# Mutating a nanobody against a DUF2442 domain-containing protein

The target was a DUF2442 domain-containing protein from the Terrabacteria group.

Target sequence: MFEFNGIVYADTPEELLKITEAKVTGRKMMLLTFSSGEQRVFDAEILKGEVFEPLEDDTIFENFTIVHGVITWMNEEIDCAPEYMYDHSYPYSYEELA

Starting nanobody, numbered sequentially along the chain: QVQLVESGGGLVQPGGSLRLSCAASGFTSPIIAMGWYRQAPGKQRELVARFILGRYKRYADSVKGRFTISGDNAKNTVYLQMNSLKPEDTAVYYCNADSASGRSSAIADSYWGQGTQVTVSS

Computed backbone of the complex, before any changes:
């Protein structure tokens, strides 16, 4: 354990939130499975700004990849942090929808 | 055979109200979201409102405070209450449903109704 810039760090990296599976479930909508096993629905309409404008093309949005637990588009030119996607998504429960 | 059955469109005067309904049937996987998009002549289809996971609601800025989306989760039905209607609300309104089906990343996992015309005219 050590301290840097007033922050205490563990000996190993923190358990980083990772996306293990993703599926496009509608226009700019994704069902995400996180490393915890939790599933959440992310509405990508919240992604604003010039960097995300290419995602308005459904072909680009649907052609994502998961690289080291991170959703990416356009050969990793566009990405979105798993923590951000988790914090701005809705809990998914099969039983609540059935 | 997936079906989205829409109702409630029509002609109304400015300041009036309409209520749209959309019932989904034939889904074999859970419905993740239902909602409404609209398309006016010469414009692209735009989001109006979404009812996500049977409880969370999102609206386009242009309709906030005037439109209310709600649902009956037991019947896979979503409603759009449209109040204080304006001529710029004139469009074909499309019901949309998104499913957690096992299909690949194609837009075809999203389902659309036939559309219902809403006309707001003096």
């Amino acid at each position: 354990m050590f301290e840097f810039n007033g922050i205490v760090y563990a000996d190993t990296p923190e358990e980083l939130l990772k996306i293990t599976e993703a599926k496009v479930t509608g226009r700019k909508m994704m069902l995400l499975t996180f490393s915890s096993g939790e599933q959440r629905v992310f509405d990508a309409e919240i992604l604003k700004g010039e960097v995300f404008e290419p995602l308005e093309d459904d072909t680009i949005f649907e052609n994502f990849t998961i690289v080291h637990g991170v959703i990416t588009w356009m050969n990793e030119e566009i990405d979105c942090a798993p923590e951000y996607m988790y914090d701005h998504s809705y809990p998914y429960s099969y039983e609540e929808l059935a | 055979q997936v079906q989205l059955v829409e109702s409630g469109g029509g002609l109304v005067q400015p300041g009036g109200s309409l209520r749209l309904s959309c019932a989904a049937s034939g889904f074999t996987s859970p419905i993740i979201a239902m909602g409404w998009y609209r398309q006016a002549p010469g414009k692209q289809r735009e989001l109006v409102a979404r009812f996500i996971l049977g409880r969370y609601k999102r609206y386009a800025d242009s309709v906030k405070g005037r439109f209310t989306i709600s649902g009956d989760n037991a019947k896979n039905t979503v409603y759009l209450q449209m109040n204080s209607l304006k001529p710029e609300d004139t469009a074909v309104y499309y019901c949309n449903a998104d499913s957690a089906s096992g299909r690949s990343s194609a837009i075809a996992d999203s389902y659309w109704g036939q559309g219902t015309q809403v006309t707001v005219s003096s």

All structures and binding effects here came from computation, not measurement.

Trial 1. Together, p.Pro30Val, p.Arg50Trp and p.Arg58Lys made the predicted binding neither tighter nor looser than that of the starting nanobody, which remained the template for further mutations. In the binder's CDR2, Arg50 had formed a salt bridge with target Asp43 and a hydrogen bond to the backbone of target Arg27. Trp50 gave up both and bonded to target Thr25 in a shifted pose. Binder Lys58, however, kept its position's bridge to Asp43, added one to target Glu45 and took over the Arg27 bond, which may have compensated.

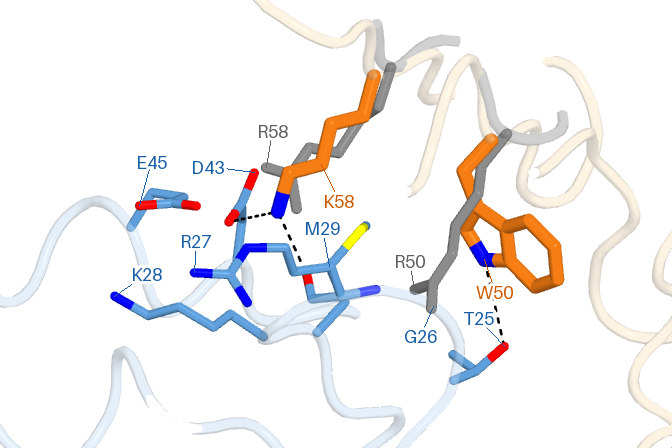
Mutations p.Arg58Lys and p.Arg50Trp, with the old binder laid onto the new pose, old side chains in gray, new ones in orange, and target residues including Thr25, Arg27, Asp43 and Glu45 in blue. In every panel, a dashed line is a polar contact in that particular model; only those that persist from model to model count as bonds in the text.

Trial 2. Basically, p.Tyr56Lys pushed predicted binding sharply downward. The binder's Tyr56, in CDR2, had rested against target Tyr90, and with lysine there the nanobody could not be placed reliably. A flexible, charged chain was presumably a poor substitute for one aromatic ring meeting another.

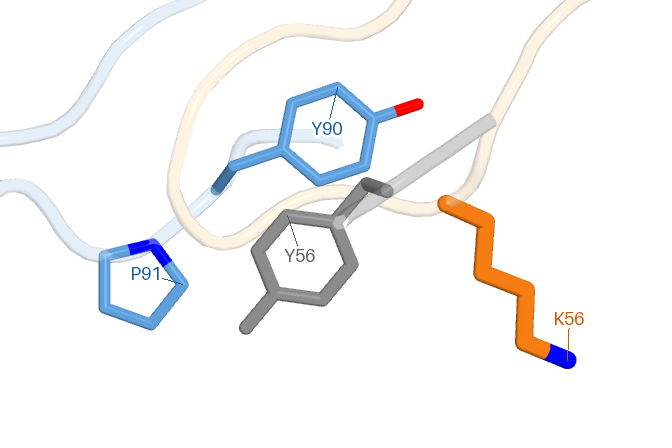
Mutation p.Tyr56Lys laid onto the template's pose, beside target Tyr90 and Pro91.

Trial 3. The pair p.Leu53Asp and p.Ser110Thr was predicted to leave the nanobody binding less tightly, and no dependable pose emerged. Binder Leu53 had nestled among target Val41, Tyr90, Tyr92 and Leu97, whereas Ser110 in CDR3 had only grazed the target. Putting a charge into that hydrophobic patch was the likelier cause, though the mutations were not separated.

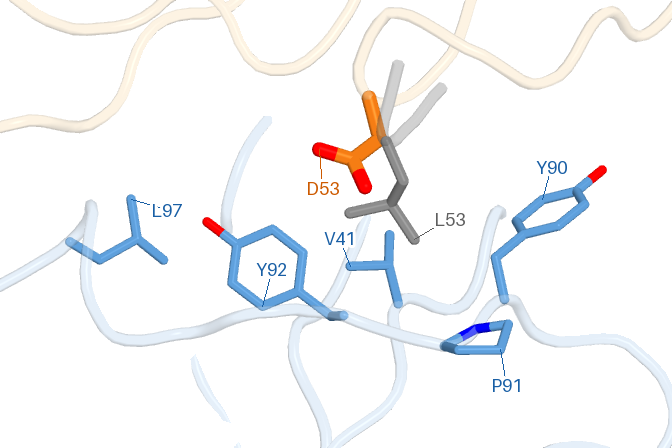
Mutation p.Leu53Asp with target Val41, Tyr90, Tyr92 and Leu97.

Trial 4. In mutant p.Arg58His, predicted target binding was enhanced. The binder's Arg58 had made a salt bridge with target Asp43. His58 hydrogen-bonded to that residue instead and also lay against target Glu45 and Ile46, while binder Arg50 gained a bond to the backbone of target Lys28. With Arg50 already pairing with Asp43, a compact ring may have been more useful than a second positive charge. This design became the template.

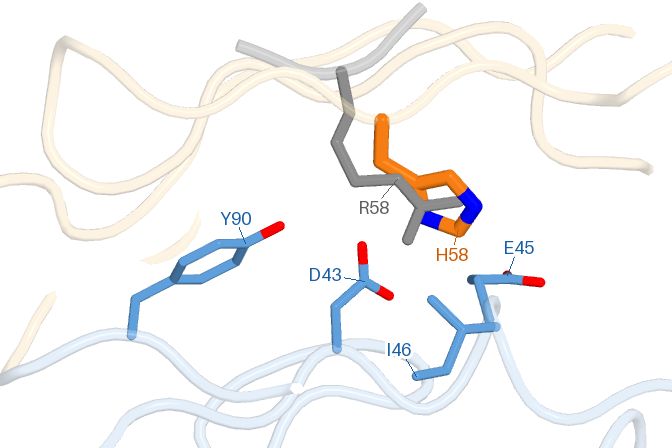
Mutation p.Arg58His with target Asp43, Glu45 and Ile46.

Trial 5. Judged against the template, p.Pro30Thr with p.Arg103Asp conferred diminished computed binding. In CDR1, Thr30 touched target Leu97 just as proline had, and in CDR3, Asp103 lost the arginine's faint contact with target Lys23. These small differences did not explain the drop.

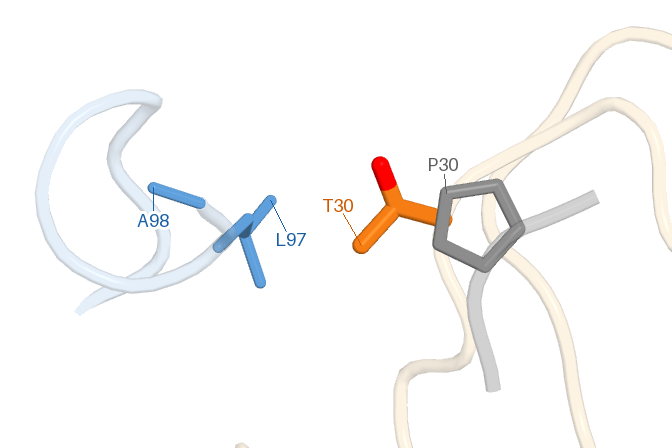
Mutation p.Pro30Thr with target Leu97 and Ala98.

Trial 6. Here p.Ile32Thr, p.Arg50Thr and p.Gly102Tyr lowered predicted binding greatly, leaving no trustworthy pose. Binder Arg50 had held the backbone of target Arg27 and Lys28 while pairing with Asp43, a job for which threonine is short and uncharged. That was a plausible cause, but binder Ile32 had leaned on target Thr25 and binder Gly102 had bonded through its backbone to target Lys23, so all three mutations could have contributed.

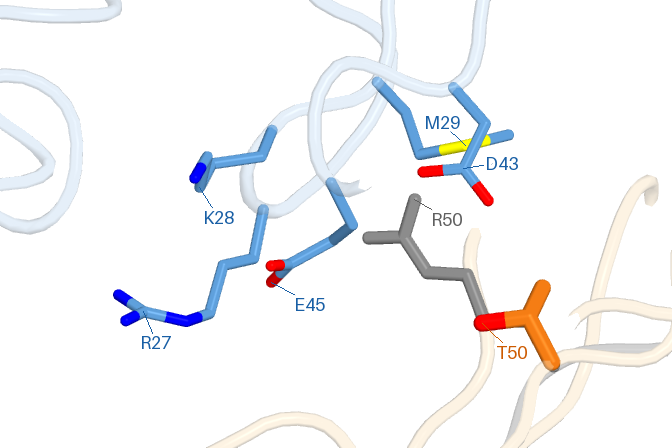
Mutation p.Arg50Thr laid onto the template's pose, near target Arg27, Lys28, Met29 and Asp43.

Trial 7. The CDR3 mutations p.Ser99Leu and p.Ala100Asp made the nanobody a tighter predicted binder than the template. Ala100 had scarcely reached target Tyr92. Asp100 hydrogen-bonded to it, sat against both it and target Tyr94, and formed a salt bridge with target Lys23. A carboxylate suits a site offering a lysine and a tyrosine hydroxyl, so this seemed the likelier source of the gain, although it was never tested alone. Binder Leu99, like the serine before it, only brushed target Thr25. Both mutations were carried forward.

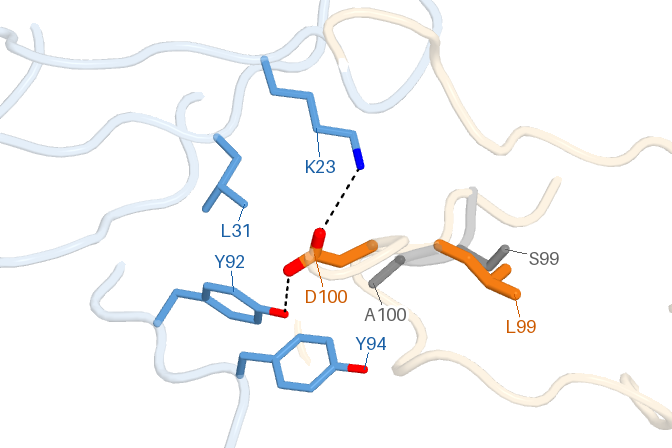
Mutations p.Ala100Asp and p.Ser99Leu with target Lys23, Leu31, Tyr92 and Tyr94.

Trial 8. Basically, p.Leu53Tyr and p.Asp100Ser pushed modelled binding far downward, and the nanobody found no convincing position. Serine removed the binder charge that had paired with target Lys23, while tyrosine put a bulkier group where leucine had fitted against target Val41 and Tyr92. Lost attraction, crowding or both may have been responsible.

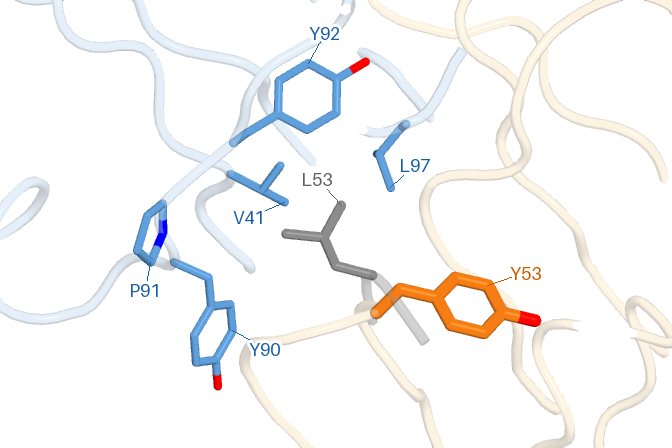
Mutation p.Leu53Tyr laid onto the template's pose, among target Val41, Tyr90, Tyr92 and Leu97.

Trial 9. Combining p.Ile31Phe and p.Arg50His was expected to leave the nanobody binding much less tightly. Binder position 31 hardly met target Leu97 with either side chain. The binder's His50 still touched target Met29, but it made a hydrogen bond to target Asp43 in place of the salt bridge and lost the backbone bonds to target Arg27 and Lys28. The contacts pointed to histidine being too short and too weakly charged here, without ruling out a cost from Phe31.

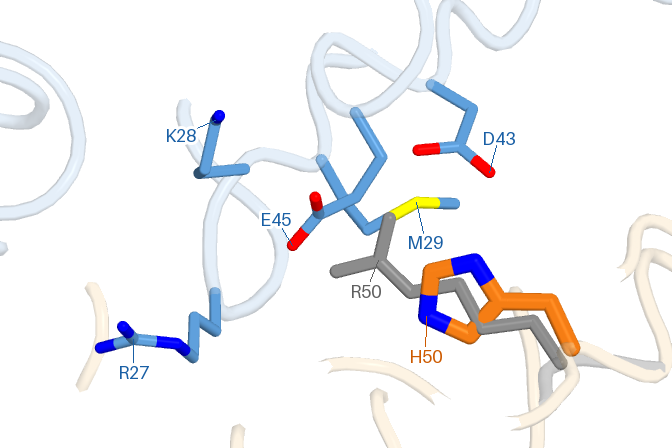
Mutation p.Arg50His with target Arg27, Lys28, Met29 and Asp43.

Trial 10. In the mutant carrying p.Arg50Lys and p.Ser104Val, predicted binding was about preserved, and the template stayed as it was. Binder Lys50 kept the salt bridge to target Asp43 and the bond to the Arg27 backbone, though not the one to Lys28. Binder Val104 made no lasting contact. As in trial 1, arginine appeared replaceable provided a long, positive side chain still served the target's Asp43 and Arg27.

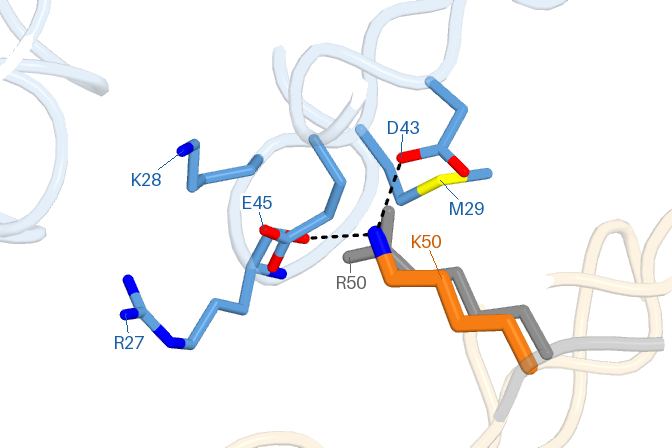
Mutation p.Arg50Lys with target Arg27, Lys28, Met29 and Asp43.

Trial 11. Judged against the template, p.Asp98Leu, p.Ala108Gly and p.Ser110Phe conferred greatly diminished predicted binding. In CDR3, Leu98 kept the contacts with target Thr25 and Gly26 and added Met29, Phe110 settled on Gly26, and Gly108 lost a marginal contact. Elsewhere, binder Arg45 and Arg50 lost hydrogen bonds to target Arg27 and Lys28, respectively, and binder Ile32 left target Tyr92. Greasy side chains may have suited this polar stretch poorly, or glycine may have loosened the loop.

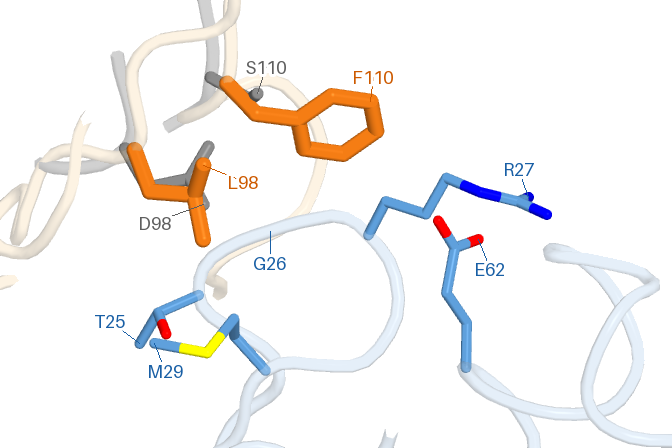
Mutations p.Asp98Leu and p.Ser110Phe with target Thr25, Gly26, Arg27 and Met29.

Trial 12. Here p.Ile32Val kept computed binding roughly steady, and it was not adopted. Valine, one carbon smaller, reached from CDR1 to target Val41 and Tyr92 as isoleucine had. Either branched hydrophobic side chain seemed enough for this spot.

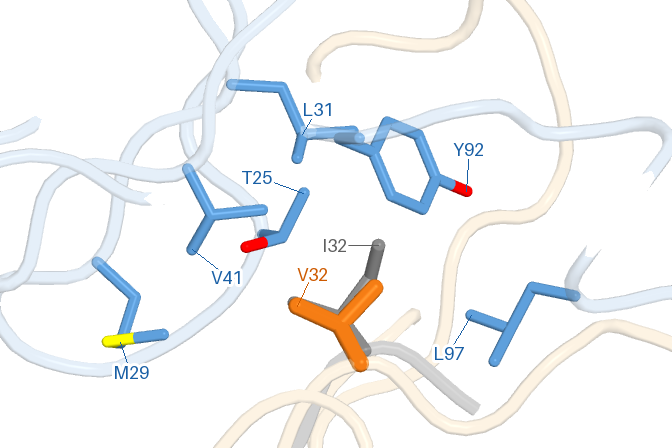
Mutation p.Ile32Val with target Thr25, Leu31, Val41 and Tyr92.

Trial 13. The set p.Ala33Pro, p.Ile52Leu and p.Arg103Ile made the nanobody a far looser predicted binder than the template, with no reliable pose. Binder Ile52 had lain against target Met29, Asp43 and Tyr90, while the other two positions had only skimmed the surface. Leucine's different branching might have spoiled that fit, or proline might have distorted the CDR1 backbone, but the trial could not tell these apart.

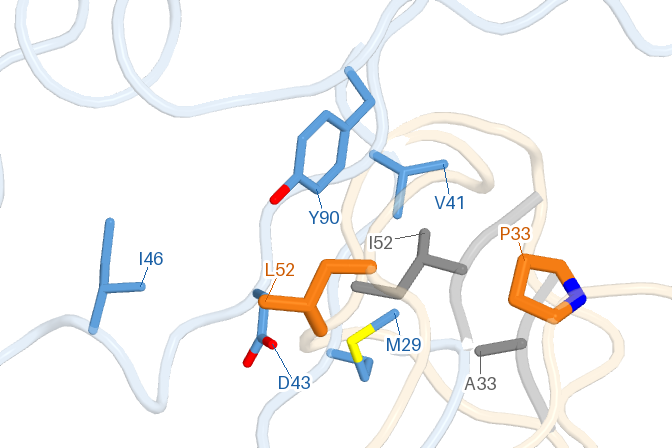
Mutations p.Ile52Leu and p.Ala33Pro laid onto the template's pose, near target Met29, Asp43 and Tyr90.

Trial 14. Basically, p.Asp98Asn, p.Arg103Asn and p.Ser110Asn pushed predicted binding upward. Binder Asp98 had simply rested on target Thr25 and Gly26, whereas Asn98 hydrogen-bonded to the backbone of target Thr25 and Arg27 and touched Met29. An amide can donate hydrogen bonds to backbone carbonyls, which a carboxylate cannot, and this may have helped. The binder's Asn103 also bonded through its backbone to target Lys23, its Asn110 sat on target Gly26, and its framework Tyr37 gained a bond to target Glu45. Credit belonged to the group, and all three mutations entered the template.

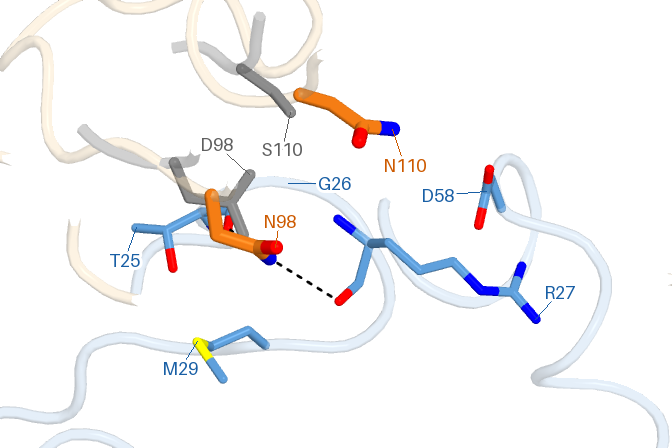
Mutations p.Asp98Asn and p.Ser110Asn with target Thr25, Gly26, Arg27 and Met29.

Trial 15. Mutation p.Tyr56Ser was predicted to leave the nanobody binding less tightly. Serine still met target Tyr90, but it offers much less surface than a ring, which probably mattered. Binder Arg55 gained a bond to the backbone of target Pro91, while binder Ile32 and Asn103 lost their hold on target Leu31 and Lys23, respectively.

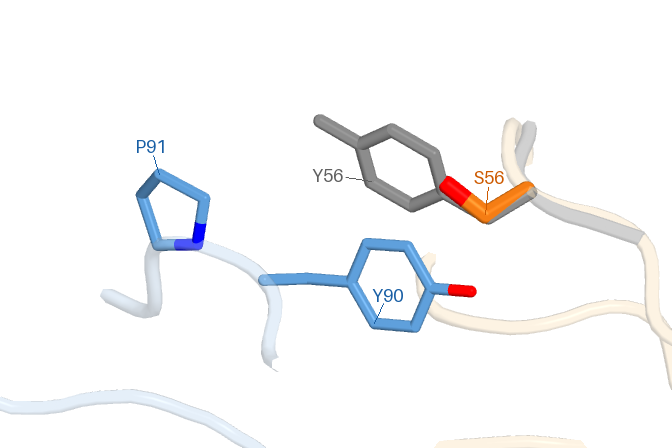
Mutation p.Tyr56Ser with target Tyr90 and Pro91.

Trial 16. In mutant p.Tyr56Gln, modelled target binding was diminished. Glutamine also reached target Tyr90, so the contacts alone did not account for the loss. Since lysine, serine and glutamine all fell short of tyrosine, the simplest inference was that this binder position benefited from an aromatic ring.

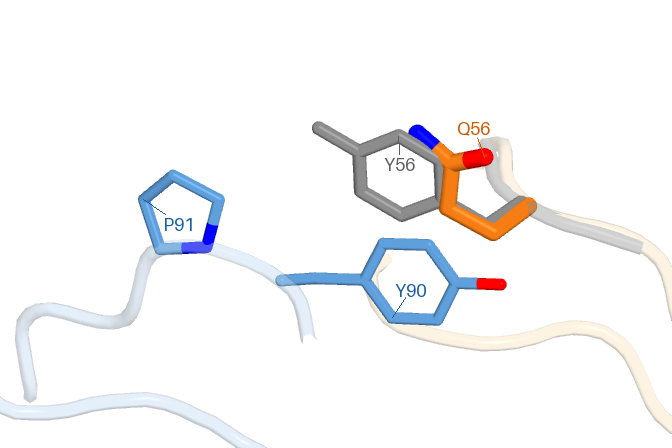
Mutation p.Tyr56Gln with target Tyr90 and Pro91.

Trial 17. Here p.Ile52His lowered predicted binding steeply. Histidine kept the contacts with target Met29, Asp43 and Tyr90 and even added a hydrogen bond to Asp43. However, binder Ile32 came away from target Leu31, and binder Ala33 from Met29. A flat, polar ring may have fitted this partly hydrophobic site badly, at a cost that the extra bond could not repay.

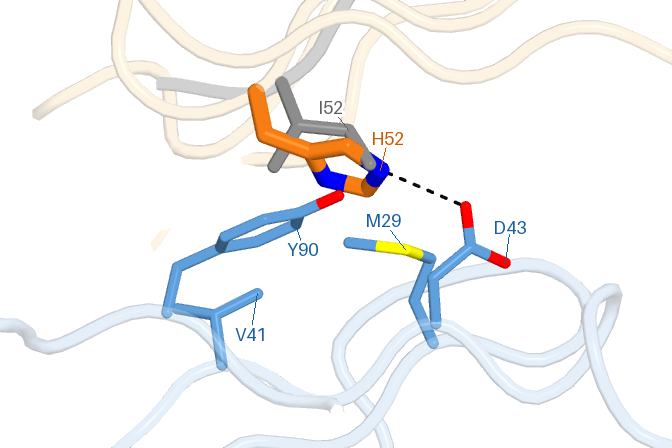
Mutation p.Ile52His with target Met29, Val41, Asp43 and Tyr90.

The best design overall was the template from trial 14, carrying p.Arg58His, p.Asp98Asn, p.Ser99Leu, p.Ala100Asp, p.Arg103Asn and p.Ser110Asn. It was predicted to bind far better than the starting nanobody, and its interface was modelled with confidence.

Final sequence: QVQLVESGGGLVQPGGSLRLSCAASGFTSPIIAMGWYRQAPGKQRELVARFILGRYKHYADSVKGRFTISGDNAKNTVYLQMNSLKPEDTAVYYCNANLDSGNSSAIADNYWGQGTQVTVSS

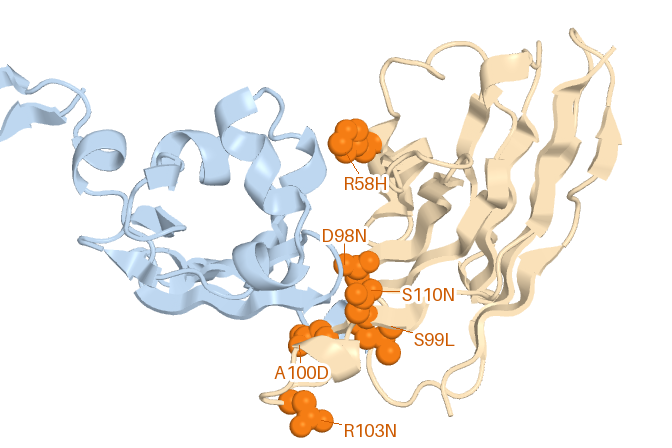
The whole final complex, with the target in pale blue, the binder in pale orange and the side chains that differ from the start as orange spheres.

For this target, the predictions favored a CDR2 that combined a charged anchor with close hydrophobic packing. Binder position 50 did well with arginine or lysine reaching target Asp43 and the Arg27 backbone, supported by histidine at 58 beside target Glu45 and Ile46. The binder's Ile52 and Leu53, with isoleucine or valine at 32 in CDR1, covered the target surface formed by Met29, Val41, Tyr90 and Tyr92, and tyrosine at 56 faced Tyr90. In CDR3 the predictions favored polar partners: aspartate at 100 for target Lys23 and Tyr92, and asparagine at 98 for the backbone of target Thr25 and Arg27, although both arrived alongside other mutations.

The clearest things the predictions disfavored were histidine at binder position 52 and the non-aromatic replacements tried at 56. With less certainty, because the mutations came in groups, they also argued against aspartate or tyrosine at 53, bulky hydrophobic residues at 98 and 110, giving up the charge at 100, and removing the charge at 50 with nothing to take its place.